# Minibinder mutants against RelE

The target is the addiction module toxin RelE from Coriobacteriia.

Target sequence: MYEVVFYERANGRAPAQEFLDSLPIRLREKTLRSLMLLQELGPQLRGEETEHIRDGLFELRTKFGSDITRVFYFFFVGQKIVVTGGFIKKSQKTPRREIERALRCKRDWEEAHCEDA

Starting binder sequence: MEEEERRRKVRRILRILLRLKRILRRRRRRRRSSGGSSSDDDEREYRRIARMLKFAIMMAKTIKQSGSATAEDIRRLFRSLRFLRLLIRSRRQ

Predicted starting complex, target first:
Amino acid sequence: MYEVVFYERANGRAPAQEFLDSLPIRLREKTLRSLMLLQELGPQLRGEETEHIRDGLFELRTKFGSDITRVFYFFFVGQKIVVTGGFIKKSQKTPRREIERALRCKRDWEEAHCEDA
Amino acid sequence: MEEEERRRKVRRILRILLRLKRILRRRRRRRRSSGGSSSDDDEREYRRIARMLKFAIMMAKTIKQSGSATAEDIRRLFRSLRFLRLLIRSRRQ
């Protein structure tokens, strides 16, 4: 079983936690079920629910009606799944700005935990 | 009735998870207060357990609030609870 870790900024705020707290209850529930499945399967999670974006960053997608939550994550040493944040968009296209923000979180995490690698 | 039974199970699982969180927090404080006896490996494992507990509690709270627990939700939450209990017991030794 993998360890799900929510990335925290220097001020202690966790963007992924804030995102999940902002969701309507049904969408939050579905998104958490997807995260629980990711926790169980880790890199073996396949299908349309997950996609490698680039540089080891992955996107977990959860559909509920016309809404799609998109949650970014990456794998880290010690069977960790680090969740950087998420957003909702009706469009199929993930904005470059969101990808770049997630990659900044990934770099920040990796720099802060380079001794654990 | 089956649905109400699942709701009761979620509430019970959540109560146990919250109790485990309190137990873990007490043990972390005690071990840190012991001065130097705590290893980096011990603290990493307590942090791992705390993060897994936090995630399981978040899921259980959300299902409780939604009121729409499925049989699969119960199986996964119970599996997580069982796993976390074993990890916490192993740290006592």
């Amino acid at each position: 079983m993998y360890e799900v870790v929510f990335y925290e900024r220097a001020n202690g705020r966790a963007p992924a936690q804030e995102f999940l707290d902002s969701l309507p209850i049904r969408l939050r529930e579905k998104t958490l079920r997807s995260l629980m499945l990711l926790q169980e399967l880790g890199p073996q999670l396949r299908g349309e629910e997950t996609e490698h974006i680039r540089d080891g960053l992955f996107e977990l997608r959860t559909k509920f009606g016309s809404d799609i939550t998109r949650v970014f994550y990456f794998f880290f040493v010690g069977q960790k799944i680090v969740v950087t944040g998420g957003f909702i968009k009706k469009s199929q296209k993930t904005p470059r700005r969101e990808i770049e923000r997630a990659l900044r979180c990934k770099r920040d995490w990796e720099e802060a935990h380079c001794e654990d690698a | 009735m089956e649905e109400e039974e699942r709701r009761r199970k979620v509430r019970r699982i959540l109560r146990i998870l919250l109790r485990l969180k309190r137990i873990l927090r007490r043990r972390r404080r005690r071990r840190r207060s012991s001065g130097g006896s705590s290893s980096d490996d011990d603290e990493r494992e307590y942090r791992r357990i705390a993060r897994m507990l936090k995630f399981a509690i978040m899921m259980a709270k959300t299902i409780k609030q939604s009121g729409s627990a499925t049989a699969e939700d119960i199986r996964r939450l119970f599996r997580s609870l069982r796993f976390l209990r074993l990890l916490i017991r192993s740290r006592r030794q």

All structures and binding outcomes below come from calculation, and none is measured.

## 1. M52I

The M52I swap in binder helix 2 is predicted to be beneficial. Met52 lies against the target's Met1 and Glu3, whereas the shorter, branched Ile52 touches only Glu3. Nearby, binder Arg44 gains a salt bridge to target Asp116, Arg48 replaces Arg51 as the partner of Glu3, and Arg51 meets target Trp109, although binder Arg79 loses its bridge to Glu40. The benefit may come from this rearrangement. The mutant becomes the reference, the design on which further swaps are made and judged.

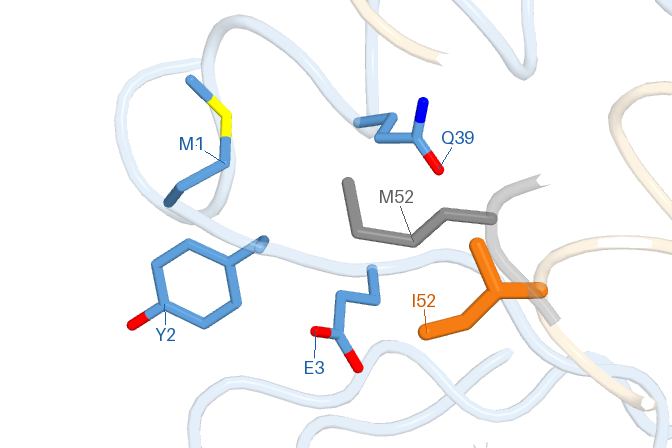
M52I with target Met1, Glu3 and Gln39, showing the old side chain in gray, the new one in orange and target residues in blue. The close-ups each come from a single predicted structure, whose polar contacts are dashed; some don't hold up in repeat predictions, and the text doesn't count them.

## 2. S68Q

The calculation disfavors S68Q, in the loop between binder helices 2 and 3. Both residues hydrogen-bond to target Arg33 through the backbone, but only serine also bonds to target Glu29. Glutamine may be too long to place its polar group there.

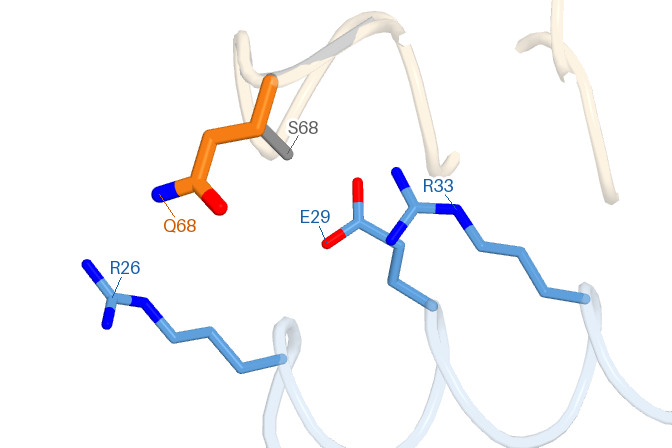
S68Q with target Arg26, Glu29 and Arg33.

## 3. R76M

R76M, in binder helix 3, is predicted to be strongly deleterious. Arg76 rests on the target's Met36 and Leu37 and forms a salt bridge with Glu40. Methionine retains only the Met36 contact. Binder Arg79 picks up a bridge to Glu40, but this apparently cannot replace a residue that supplies both packing and charge.

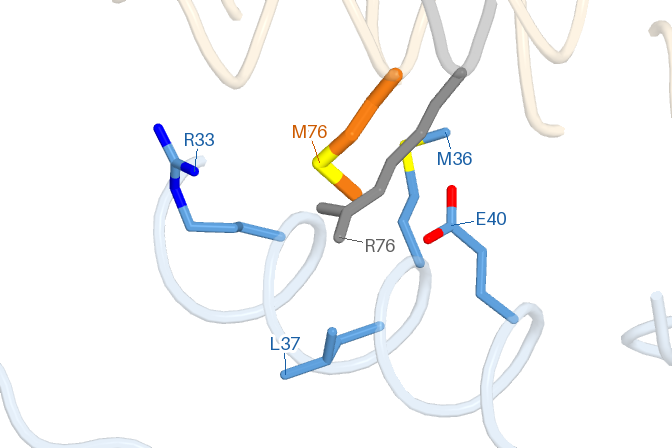
R76M with target Arg33, Met36, Leu37 and Glu40.

## 4. S80F

The S80F mutant is strongly disfavored by the calculation. Ser80, in binder helix 3, only grazes the target's Met36 and Gln39. Phenylalanine packs against Met36, but binder Phe55 loses contact with Gln39 and binder Arg75 loses its salt bridge to Glu40. The ring probably crowds its neighbors.

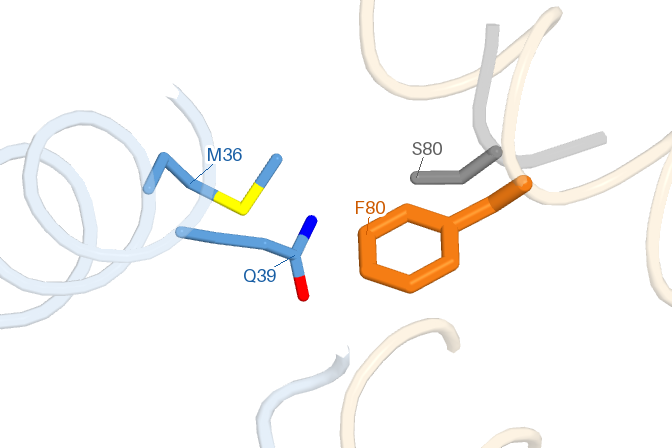
S80F with target Met36 and Gln39.

## 5. R75E

For R75E, a charge reversal in binder helix 3, the predicted effect is strongly deleterious. Arg75 pairs with target Glu40, while glutamate finds no stable partner. Salt bridges to target Glu8 and Asp116 also disappear, though binder Arg79 gains one to Glu40. A negative charge near Glu40 is plausibly repelled.

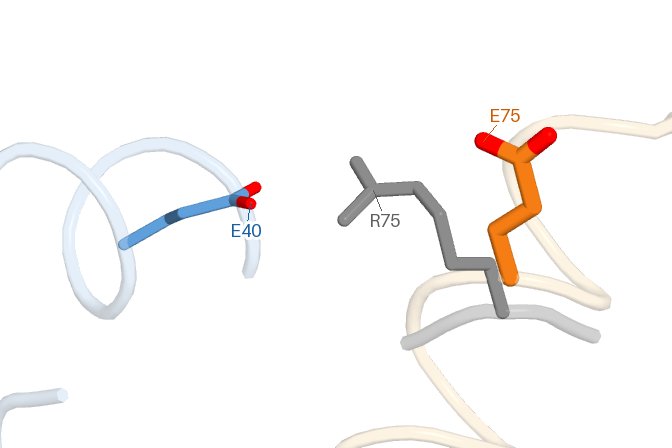
R75E with target Glu40.

## 6. L77M

L77M is predicted to be deleterious. Either side chain at this position in binder helix 3 makes only marginal contact with target Met36. Elsewhere, binder Arg44 gains a salt bridge to target Glu115, and binder Arg48 meets target Lys80. These contacts do not explain the decline.

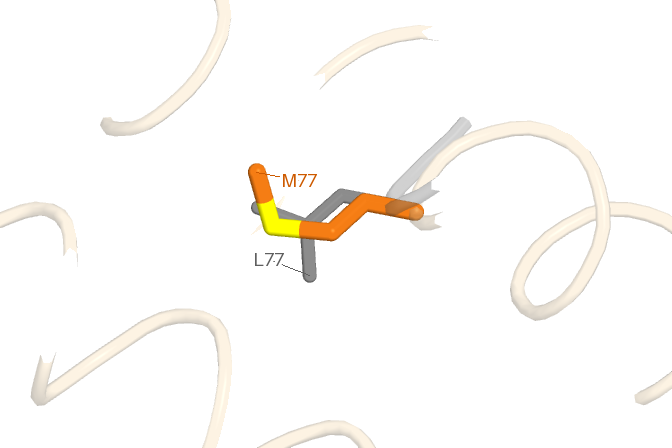
L77M, with no target residue close enough to be drawn.

## 7. S66T

The calculation favors S66T, at the end of binder helix 2. Threonine preserves the serine's hydrogen bond to target Glu29 and adds packing against Ile25, Arg26 and Glu29. Binder Ile63 and Ser68 lose their contacts with Glu29, but the extra methyl group appears to more than compensate. This mutant, carrying M52I/S66T, becomes the reference.

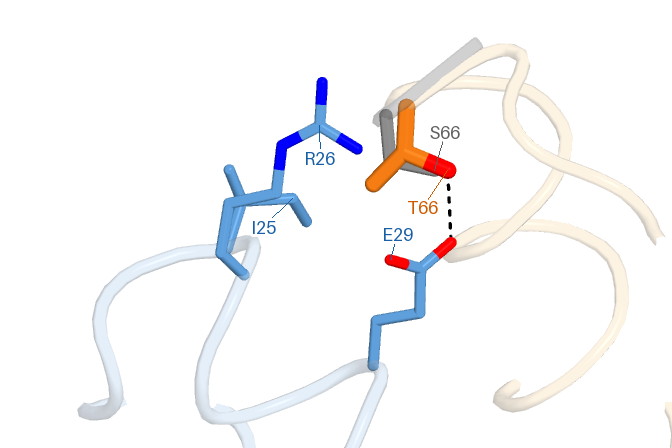
S66T with target Ile25, Arg26 and Glu29.

## 8. R51H

R51H, in binder helix 2, is predicted to be neutral. Arginine lies against the target's Val5 and Trp109; histidine keeps Val5 and exchanges Trp109 for Glu8. The two arrangements seem roughly equivalent, and the reference retains Arg51.

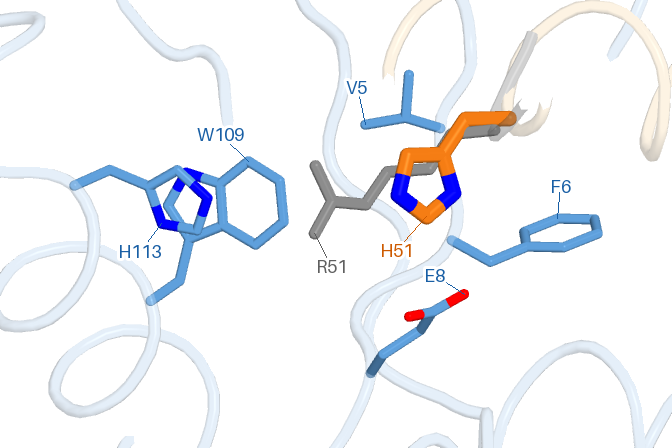
R51H with target Val5, Phe6, Glu8, Trp109 and His113.

## 9. Q65E

A neutral effect is predicted for Q65E, near the end of binder helix 2. Glutamine and glutamate have almost the same shape, and both rest on target Ile25. The added charge forms no salt bridge and seems to matter little. The swap is not carried forward.

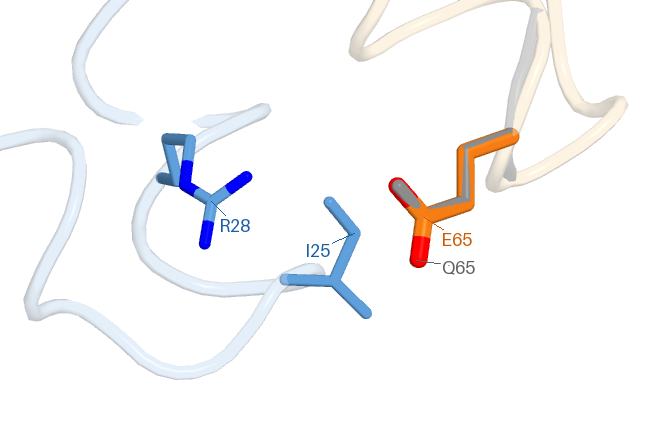
Q65E with target Ile25 and Arg28.

## 10. T62I

The calculation strongly disfavors T62I, in binder helix 2. Both side chains contact the target's Ile25, Arg28, Glu29 and Leu32. Farther along the helix, however, Lys54 leaves target Phe6, Arg51 moves from Trp109 to Glu3, and Arg44 loses its bridge to Asp116. The bulkier isoleucine may shift the helix out of a close fit.

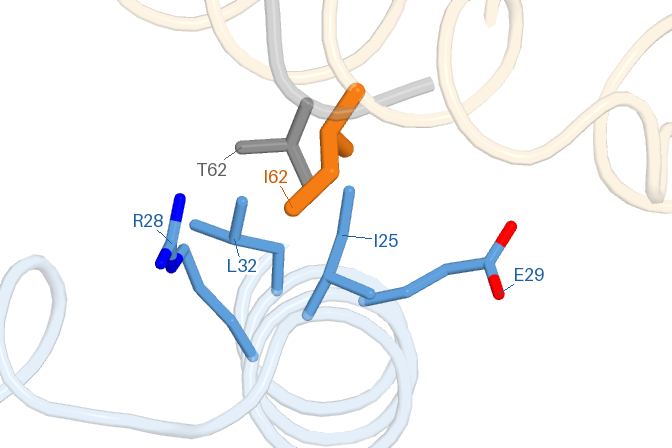
T62I with target Ile25, Arg28, Glu29 and Leu32.

## 11. M59E

M59E is predicted to be strongly deleterious. Met59, in binder helix 2, packs against the target's Leu32, Arg33 and Met36. The mutant yields no reliable model of the complex, so its contacts cannot be compared. Burying a carboxylate against this largely nonpolar surface is a likely cause, even with Arg33 nearby.

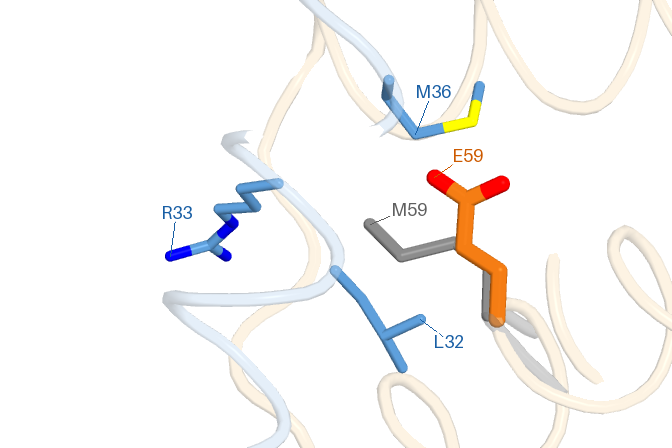
M59E with target Leu32, Arg33 and Met36.

## 12. R79S

Shortening the side chain with R79S, in binder helix 3, is predicted to be neutral. Arginine leans on target Met1, which serine hardly reaches, and the salt bridge from binder Arg44 to target Asp116 also disappears. Neither contact appears essential. The reference keeps Arg79.

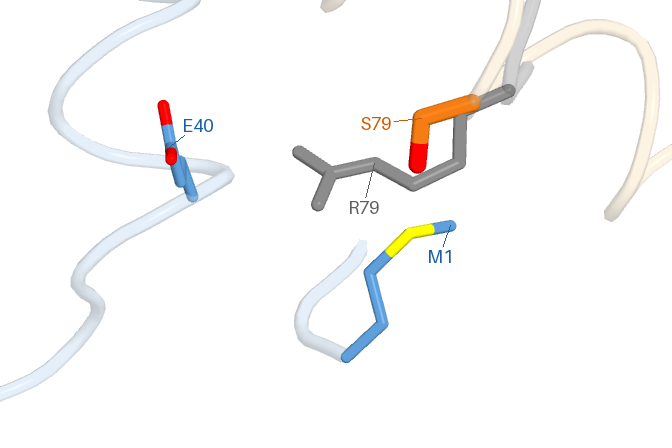
R79S with target Met1 and Glu40.

## 13. R76L

R76L is strongly disfavored by the calculation. Like methionine at this binder position, leucine contacts target Met36 but gives up both Leu37 and the salt bridge to Glu40. Hydrophobic packing alone again seems insufficient.

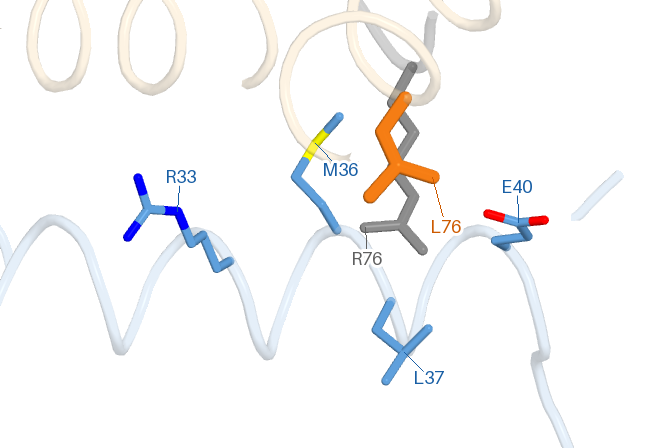
R76L with target Arg33, Met36, Leu37 and Glu40.

## 14. F55W

The F55W swap in binder helix 2 is predicted to be strongly deleterious. Phe55 sits among the target's Val4, Phe6, Leu32, Leu35, Met36 and Gln39. Tryptophan keeps the nonpolar partners and hydrogen-bonds to Gln39, but binder Arg51, Lys54 and Met59 lose contact with Trp109, Phe6 and Arg33, respectively. The larger ring probably props the helix away from the target.

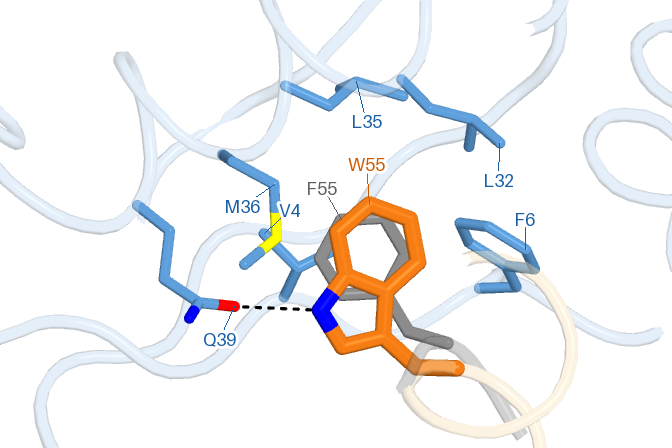
F55W with target Val4, Phe6, Leu32, Leu35, Met36 and Gln39.

## 15. Q65I

The calculation disfavors Q65I. Binder residue 65 still touches target Ile25, and an unfavorable approach between binder Glu72 and target Glu40 is even relieved, so the contacts offer no explanation. Since glutamate is tolerated, the position may prefer a polar side chain without branching near the backbone.

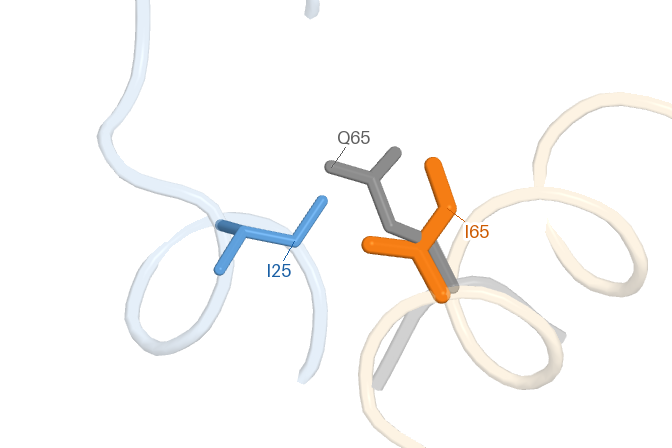
Q65I with target Ile25.

## 16. M58Q

For M58Q, in binder helix 2, the prediction is strongly deleterious. Methionine reaches the target's Phe6, Gln17, Leu20 and Leu32, whereas glutamine keeps only Leu32. Binder Lys54 also loses its packing against Phe6 and its hydrogen bond to Gln17. Although similar in length, the polar amide seems poorly suited to this hydrophobic patch.

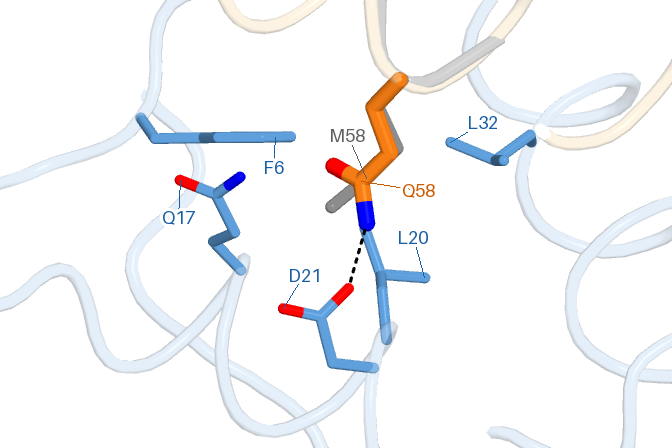
M58Q with target Phe6, Gln17, Leu20, Asp21 and Leu32.

## 17. R76Y

R76Y is predicted to be strongly deleterious. The binder's tyrosine packs against target Met36 and Gln39 and hydrogen-bonds to the latter, but it misses Leu37 and cannot form the salt bridge with Glu40. Methionine and leucine share these losses, which suggests that arginine's reach and charge underlie its advantage.

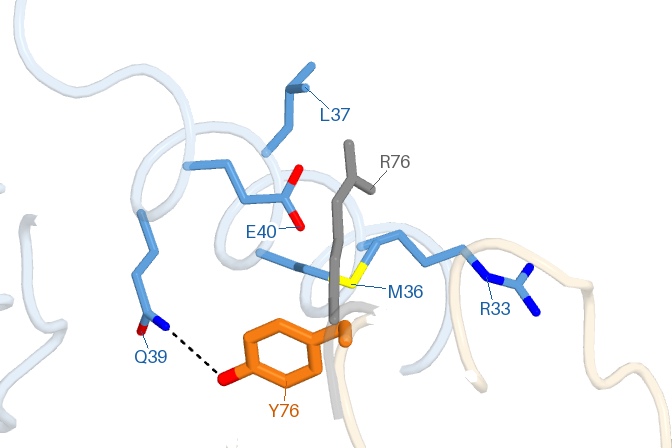
R76Y with target Arg33, Met36, Leu37, Gln39 and Glu40.

## 18. A69D

The calculation strongly disfavors A69D, in the binder loop before helix 3. Alanine and aspartate both only brush target Arg33, and no salt bridge forms. The contacts leave the result unexplained, though aspartate might disturb the loop's conformation.

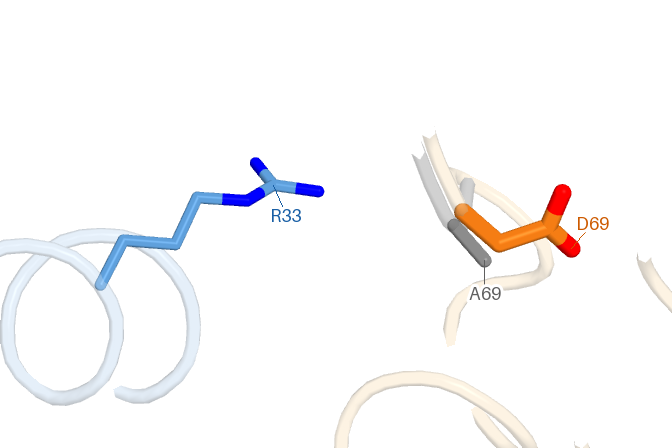
A69D with target Arg33.

## 19. T70E

T70E, in the same binder loop, is predicted to be deleterious. Threonine scarcely touches target Arg33, while glutamate packs against it and forms a salt bridge, so the new contacts do not account for the outcome. Binder Asp73 already pairs with Arg33, and a second acid may add little while sacrificing threonine's possible role in capping helix 3.

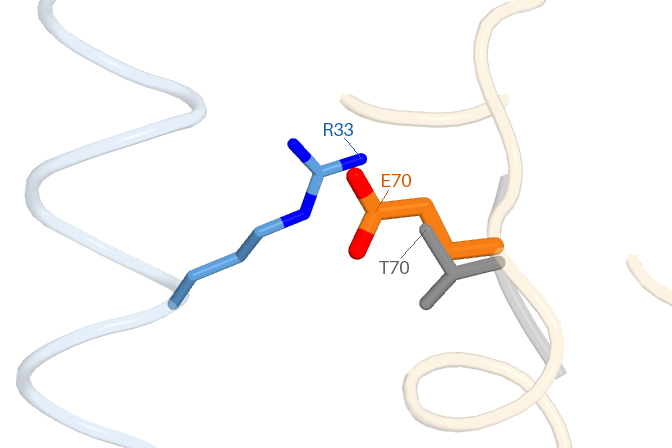
T70E with target Arg33.

## Final design and target preferences

The best design is the M52I/S66T mutant. The calculation strongly favors it over the starting binder and models its interface with confidence.

Final binder sequence: MEEEERRRKVRRILRILLRLKRILRRRRRRRRSSGGSSSDDDEREYRRIARILKFAIMMAKTIKQTGSATAEDIRRLFRSLRFLRLLIRSRRQ

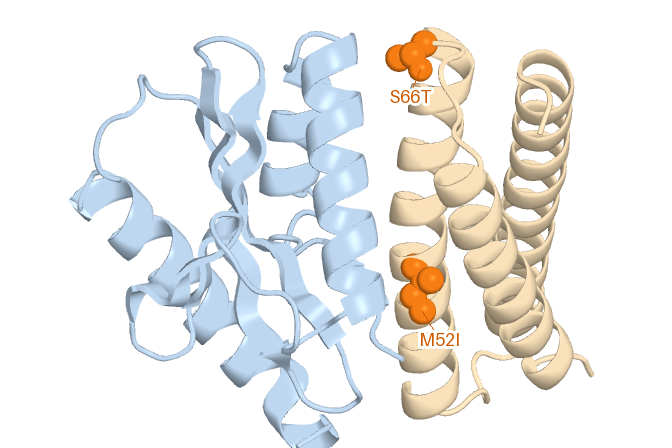
The final complex, with the target in pale blue, the binder in pale orange and the side chains changed from the start as orange spheres.

The predictions favor a closely fitted hydrophobic center on binder helix 2. Phe55, Met58 and Met59 cover the target surface around Phe6, Leu20, Leu32, Leu35 and Met36. A larger ring at 55, an amide at 58 and an acid at 59 each carry a large predicted cost. Isoleucine is preferred to methionine at 52, beside target Glu3.

Near the target's Ile25 and Glu29, the calculation favors small hydroxyl-bearing side chains: threonine over isoleucine at binder position 62, threonine over serine at 66, and serine over glutamine at 68. On helix 3, it favors arginine at 76, spanning target Met36 and Leu37 to reach Glu40, together with arginine rather than glutamate at 75, leucine at 77 and a small residue at 80.

Binder positions 51 and 79 tolerate the swaps tried, and 65 accepts glutamate but not isoleucine. The predictions argue against excess bulk at 55, 62 and 80 and against acids at loop positions 69 and 70. An added hydrogen bond or salt bridge does not by itself improve predicted binding to this target.